Interviewer: Which surface of the target does the binder cover?

Designer: The target is a glutaredoxin family protein from Lentisphaerota. The binder, an antibody Fv, covers a patch of loops and helices that mixes hydrophobic side chains with several acidic ones. All structures and binding outcomes here are computed predictions, not measurements.

Interviewer: The target sequence is: MLHVYGMKECPHCRNAIKWLDDHKVPYVYLEVADQPEPIVKKLIEVNGGTDWVVPTFEFIGKWIPGEVFDPVKFEERLILIGAYTNRR

The starting binder is: VH: DVKLVESGGGLVKPGGSLKLSCAASGFTVSRFRMSWVRQTPEKRLEWVAIIRYDESEKYYSDSVKGRFTISRDNAKNTLYLQMSSLKSEDTAMYYCTRGGNFGPGPYSFLYWGQGTSVTVSS VL: DIQMTQSPASLSASVGETVTITCRASGNINNSLAWYQQKQGKSPQLLVYNAKNLADGVPSRFSGSGSGTQYSLKINSLQPEDFGSYYCQHSNSSSSTFGGGTKLEIK

Predicted structure:
């Protein structure tokens, strides 16, 4: 299941969650401030080693680092990590 | 709700010391990069210090390096600024700040306290 | 360290006018720039981050632009609540630098 690491005040997190809801992608939302220290360290590592950035996504050990929300880029990245399939 | 409340400012003579506190609520200080920023009487904004969430890295502006120490107490959810060897040019309103940590980076100062005033004069 | 040169230092304008405030960085800052508004007696408030992104609750009459070393804040159709001081800011993981500020006054 896709893990969404976020913060409630983050507009890019809200936009990503709306996209996931609209496309019926199952996910677990995880507030970064509530996460154990090893998870926070992993989030920093995925985002370049200096600080954590949200939204950050994880699916079966594959990671998408934090960026400004872009629905086209987000869809492409979810397909790449196997979390979404665009079927016609 | 995120809230930052500074305290500990006051009047102090040159060469003196002062410790500022910033009580945080609505978030866990131990997860965030935090900063002190000051505003001079001339209304210039000057960055003072930054601390990484795990205290592994602390950075200071050249104007305060060697005189000021940023720290935190995670049990009290509180950020500190220990100021020593104070000079008249350290006179300012001191703000505690936290970044947003979203979009392309955590380095905008999204949350500010109301400030605590420090006056250094003879 | 990067230095930020902000202009103008002060600006008078009427309600309904459009104004532009500029910041120049001493080197390329790759859009790592923010804009703040400060009303008298209040703390600064974030308006724009990453050069172009509006913070939550900021009216769309505000816009940020620029790249490289040149950045601008534009305020369309000024409202009475827009008068105050404005600051640009560059920051990275280890330091931060503010522009000198712009005081925006009602004409």

HC and LC mark the binder's heavy and light chains, each numbered sequentially. Does HC N101S + HC F102L make it bind better?

Designer: HC N101 hydrogen-bonds to target D51, W52 and V54, while HC F102 rests against target M7, C10 and P11. No, predicted binding is far worse. The mutant has no reliable placement, which suggests that at least one of these side chains is an anchor.

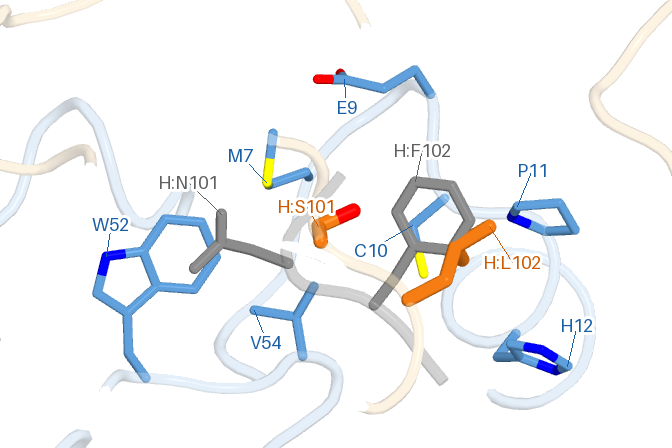
HC N101S + HC F102L near target M7, C10, P11, W52 and V54, with old side chains gray, new ones orange and target residues blue. Here and below, any dashes link polar atoms that lie close in one sampled model; the discussion ignores those that don't recur across predictions.

Interviewer: LC N53 grazes target H12 and V68. What does LC N53F do to the strength of the complex?

Designer: It is predicted to strengthen it. The ring packs against both residues, probably covering them better than a small amide can. Elsewhere, HC R52 gains contact with target T50, and HC Y53 loses a hydrogen bond to target E37. This becomes the working design.

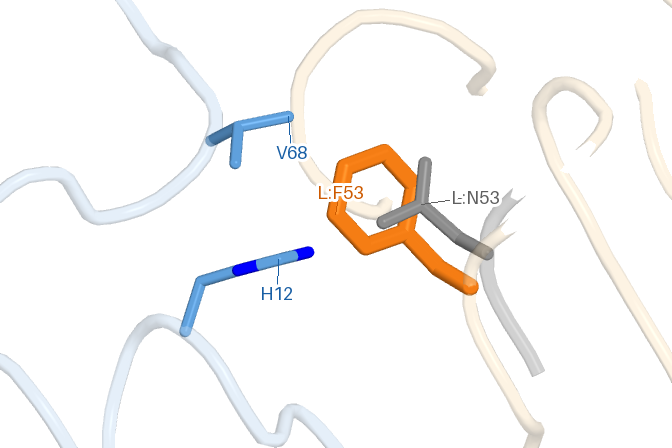
LC N53F beside target H12 and V68.

Interviewer: HC G103 makes a backbone hydrogen bond with target V54. Is HC G103I an upgrade?

Designer: No, more of a sidegrade in the predictions. Isoleucine keeps that bond, adds one to target H12 and contacts target V53, G66 and E67. The added contacts bring no clear gain, so glycine stays.

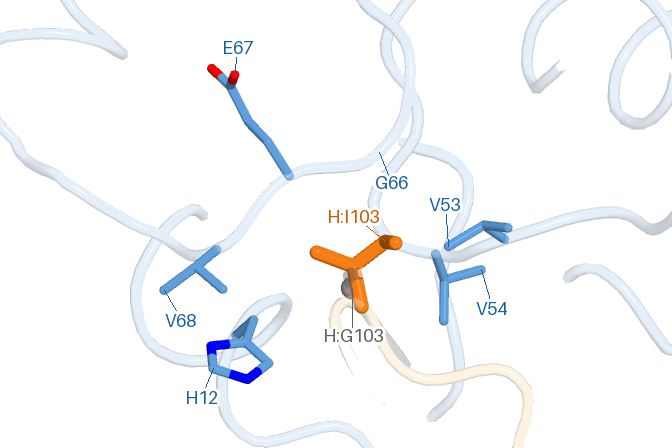
HC G103I among target H12, V53, V54, G66 and E67.

Interviewer: HC R52 hydrogen-bonds to the backbone of target T50, and HC R98 forms a salt bridge with target E9. True or false: HC R52L + HC R98N strengthens binding.

Designer: False; computed binding gets much weaker, with no dependable pose. Removing two positive charges near an acidic surface may be the cause, but this mutant cannot separate them.

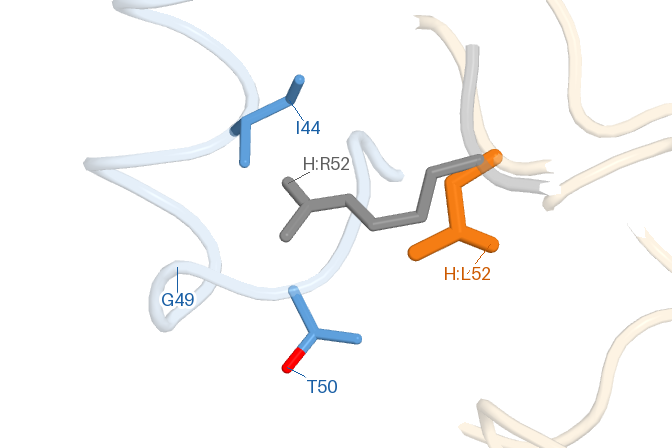
HC R52L near target I44, G49 and T50.

Interviewer: How does HC R98K alone, at that bridge to target E9, alter recognition?

Designer: Predicted recognition worsens. Lysine keeps the charge but loses the bridge, and only brushes target M7. Arginine's reach and forked tip probably matter here.

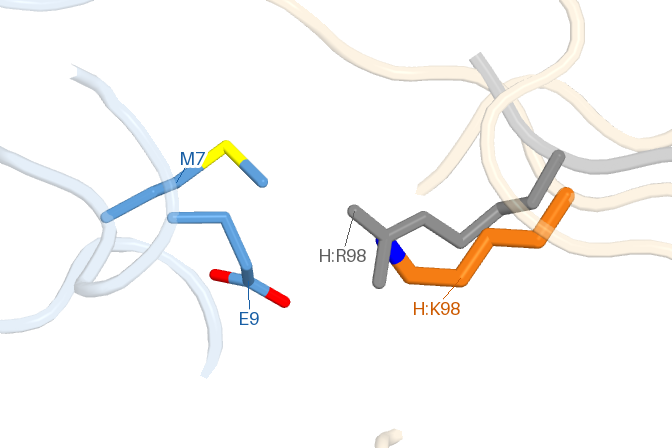
HC R98K with target M7 and E9.

Interviewer: HC R33 forms a salt bridge with target D51, which HC N101 also hydrogen-bonds. Does HC R33Y + HC N101M bind better?

Designer: No, it is expected to bind far worse, and no convincing complex emerges. Taking both polar partners from target D51 is a plausible reason.

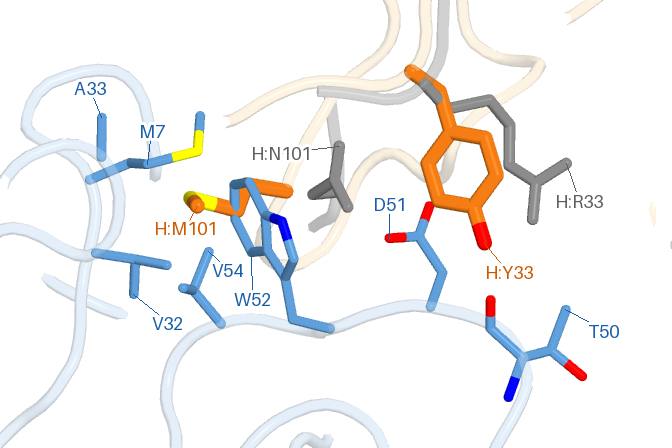
HC R33Y + HC N101M overlaid on the working design's pose, near target T50, D51, W52 and V54.

Interviewer: HC R31 lies against target A33 and V40 and hydrogen-bonds to the backbone of target Q35. LC F53 covers target H12 and V68. What does HC R31M + LC F53L do to the complex?

Designer: It weakens it greatly in the model. Methionine still reaches target V40 but loses the Q35 bond, while leucine hardly meets the ring's former partners. Either loss could contribute.

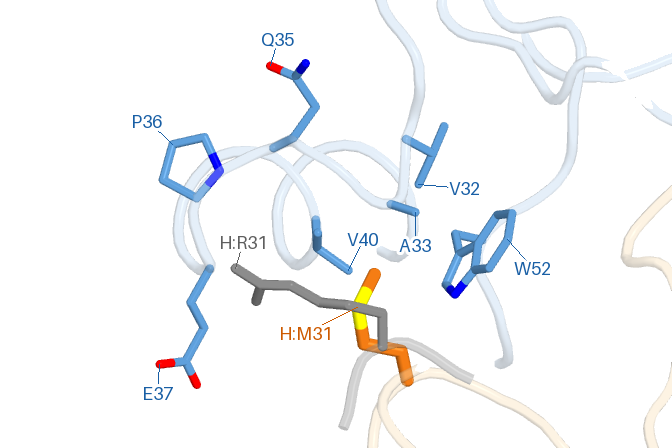
HC R31M near target V32, A33, Q35 and V40.

Interviewer: HC G100 skims target M7, and LC L54 skims target P11. Is HC G100V + LC L54F an upgrade?

Designer: No, a predicted sidegrade, and it is not kept. Neither new side chain holds a target contact, so the extra bulk seems to go unused.

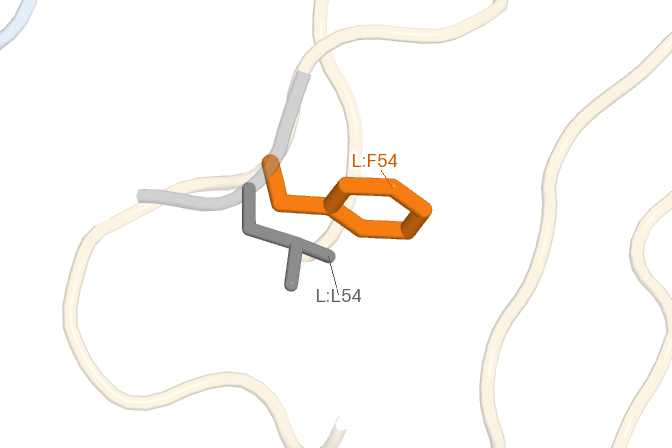
LC L54F, with no target residue close enough to draw.

Interviewer: HC Y53 sits against target V40 and I44, and HC Y111 hydrogen-bonds to target E9. True or false: HC Y53L + HC Y111T strengthens binding.

Designer: False; modelled binding gets weaker. Leucine preserves the hydrophobic contacts, but threonine loses target E9. That points toward HC Y111T, though it is not isolated and other contacts also shift.

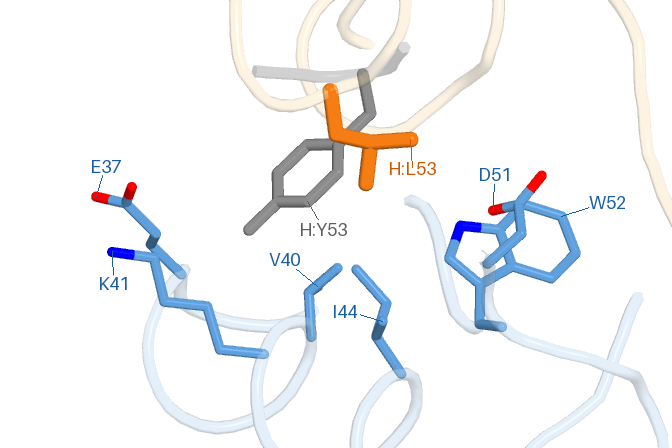
HC Y53L beside target E37, V40 and I44.

Interviewer: LC D56 forms a salt bridge with target R14, and HC G100 just reaches target M7. How does HC G100W + LC D56Q alter recognition?

Designer: Recognition is predicted to worsen. Glutamine gives up the bridge and tryptophan finds no lasting contact. The lost charge pair may be responsible, though the added bulk could be too.

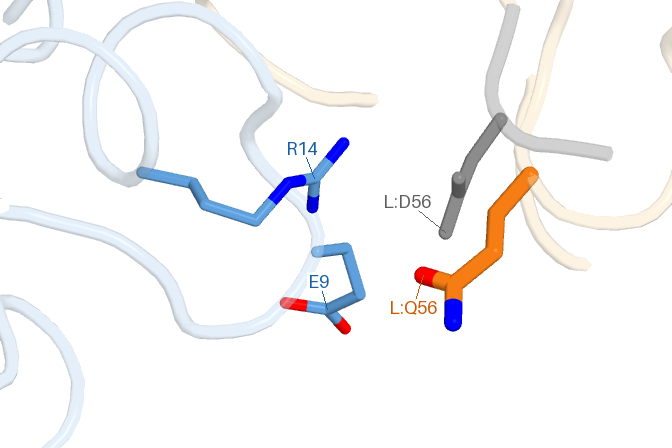
LC D56Q with target E9 and R14.

Interviewer: LC S93 rests on target T50, and HC G100 still skims target M7. Does HC G100S + LC S93Y bind better?

Designer: Yes, predicted binding goes up, and both substitutions join the working design. Each keeps its old partner, while HC R52 lets go of target T50. Tyrosine may cover that threonine more fully, but the contacts do not clearly explain the gain.

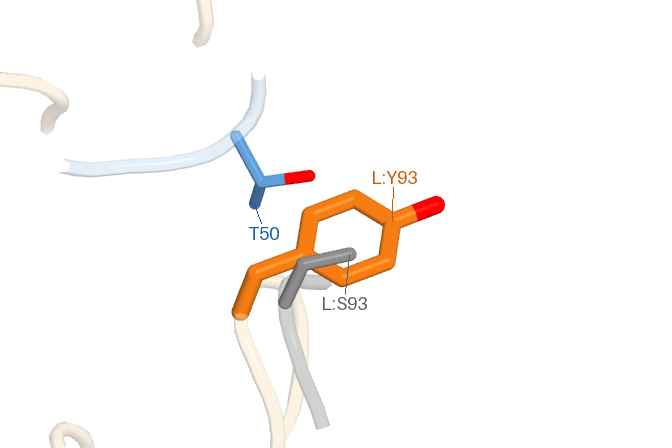
LC S93Y beside target T50.

Interviewer: HC R31 bonds to the backbone of target Q35, and HC R33 holds target T50 and D51. What does HC R31L + HC R33A do to the complex?

Designer: It weakens it sharply in the prediction. The bonds to target Q35 and T50, the D51 bridge and HC R31's packing against V40 all disappear. Shorter, nonpolar side chains apparently cannot replace this pair of arginines.

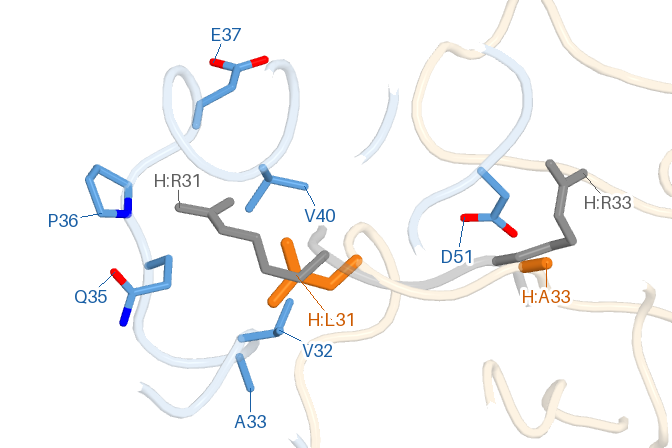
HC R31L + HC R33A near target A33, Q35, V40 and D51.

Interviewer: HC Y107 lightly touches target T50 and D51, while LC Y49, in the framework, packs against and hydrogen-bonds to target H12. Is HC Y107F + LC Y49R an upgrade?

Designer: No, a large predicted downgrade, with no trustworthy pose. Arginine may be a poor neighbour for target H12, but both tyrosine hydroxyls go at once, so the cause stays open.

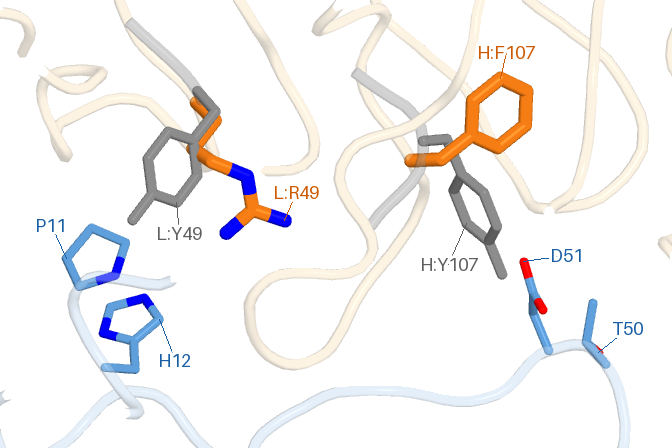
HC Y107F + LC Y49R with target P11, H12, T50 and D51.

Interviewer: HC R52 now hydrogen-bonds to the backbone of target G49, and LC N92 has no stable target contact. True or false: HC R52S + LC N92Y strengthens binding.

Designer: True, computed binding improves, and both are carried forward. Neither new residue holds the target. HC Y107 gains packing against target D51, while HC D54 comes near the like-charged target E37. The contacts leave the benefit largely unexplained.

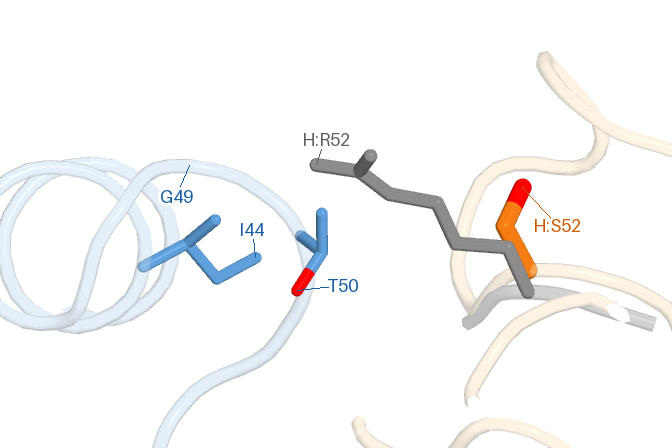
HC R52S near target I44, G49 and T50.

Interviewer: HC T28 brushes target A33. How does HC T28K alter recognition?

Designer: Predicted recognition is essentially unchanged. Lysine makes the same faint contact and no salt bridge, so its charge probably has little to act on. Threonine stays.

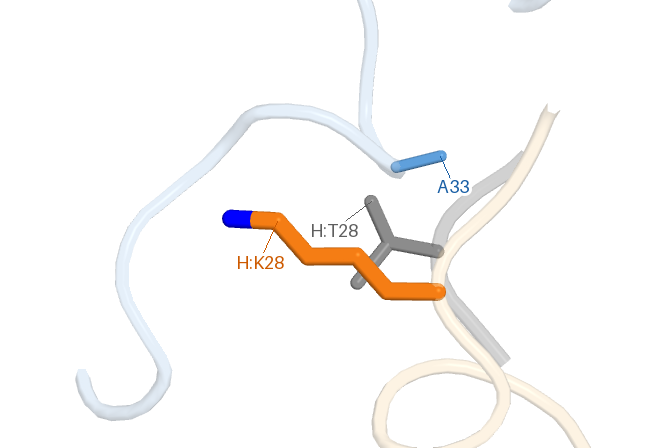
HC T28K beside target A33.

Interviewer: HC F109 has no regular target partner. Does HC T28K + HC F109I bind better?

Designer: No, expected binding stays about the same. Neither new residue gains a partner. HC L110 and HC Y111 add packing against target E9, perhaps offsetting packing lost at target M7, E37 and V40.

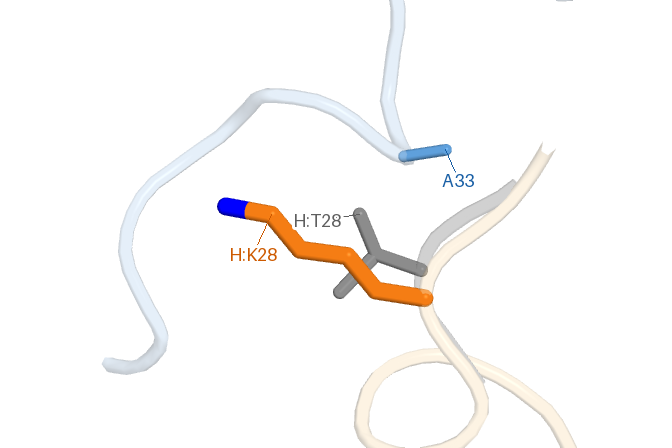
HC T28K, from the mutant with HC F109I, beside target A33.

Interviewer: HC S108 also lacks a steady contact. What does HC T28K + HC S108A do to the complex?

Designer: Nothing notable in the model. Lysine again only grazes target A33 and alanine gains no contact, so both seem peripheral.

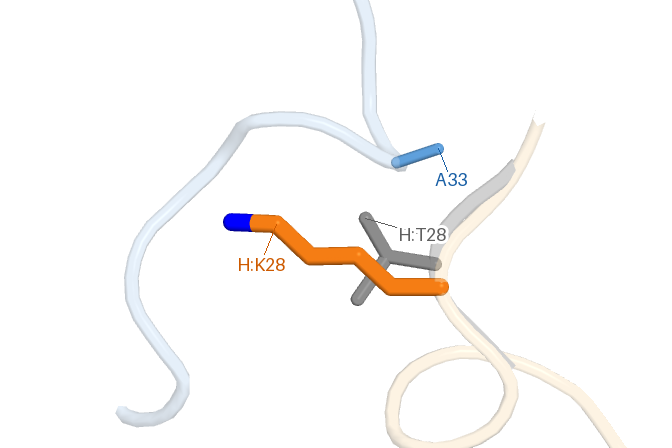
HC T28K, from the mutant with HC S108A, beside target A33.

Interviewer: Which design comes out best?

Designer: The one carrying HC R52S + HC G100S + LC N53F + LC N92Y + LC S93Y. It is predicted to bind far better than the start, with a confidently modelled interface.

Its sequence is: VH: DVKLVESGGGLVKPGGSLKLSCAASGFTVSRFRMSWVRQTPEKRLEWVAIISYDESEKYYSDSVKGRFTISRDNAKNTLYLQMSSLKSEDTAMYYCTRGSNFGPGPYSFLYWGQGTSVTVSS VL: DIQMTQSPASLSASVGETVTITCRASGNINNSLAWYQQKQGKSPQLLVYNAKFLADGVPSRFSGSGSGTQYSLKINSLQPEDFGSYYCQHSYYSSSTFGGGTKLEIK

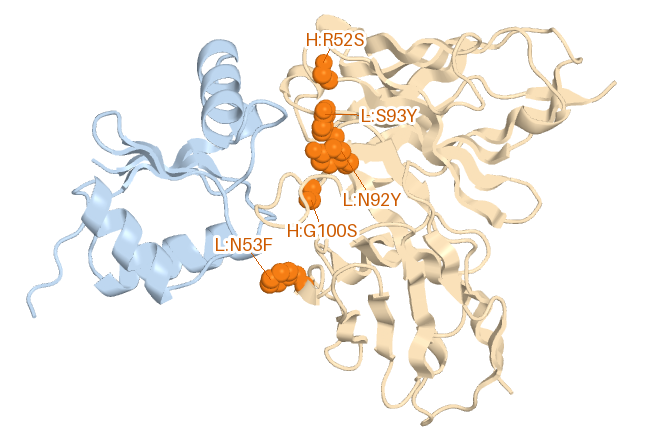
The final complex, with the target pale blue, the binder pale orange and the changed side chains as orange spheres.

Interviewer: What does this target want from a binder?

Designer: The predictions favor well-placed partners for its charges: arginine at HC 98 for target E9, arginine at HC 33 for target D51, and aspartate at LC 56 for target R14. They also favor keeping the hydrogen bonds from HC R31 to target Q35, HC N101 to target D51 and W52, HC Y111 to target E9, and LC Y49 to target H12.

Aromatic rings supply much of the packing: HC F102 on target M7, C10 and P11, LC F53 on target H12 and V68, and LC Y93 on target T50. Of these preferences, only HC R98 and LC F53 rest on single substitutions; the others are inferred from pairs.

The predictions argue against stripping those polar groups, even by trading arginine for lysine at HC 98. They show no reward for extra bulk at HC 103 or an unpaired positive charge at HC 28.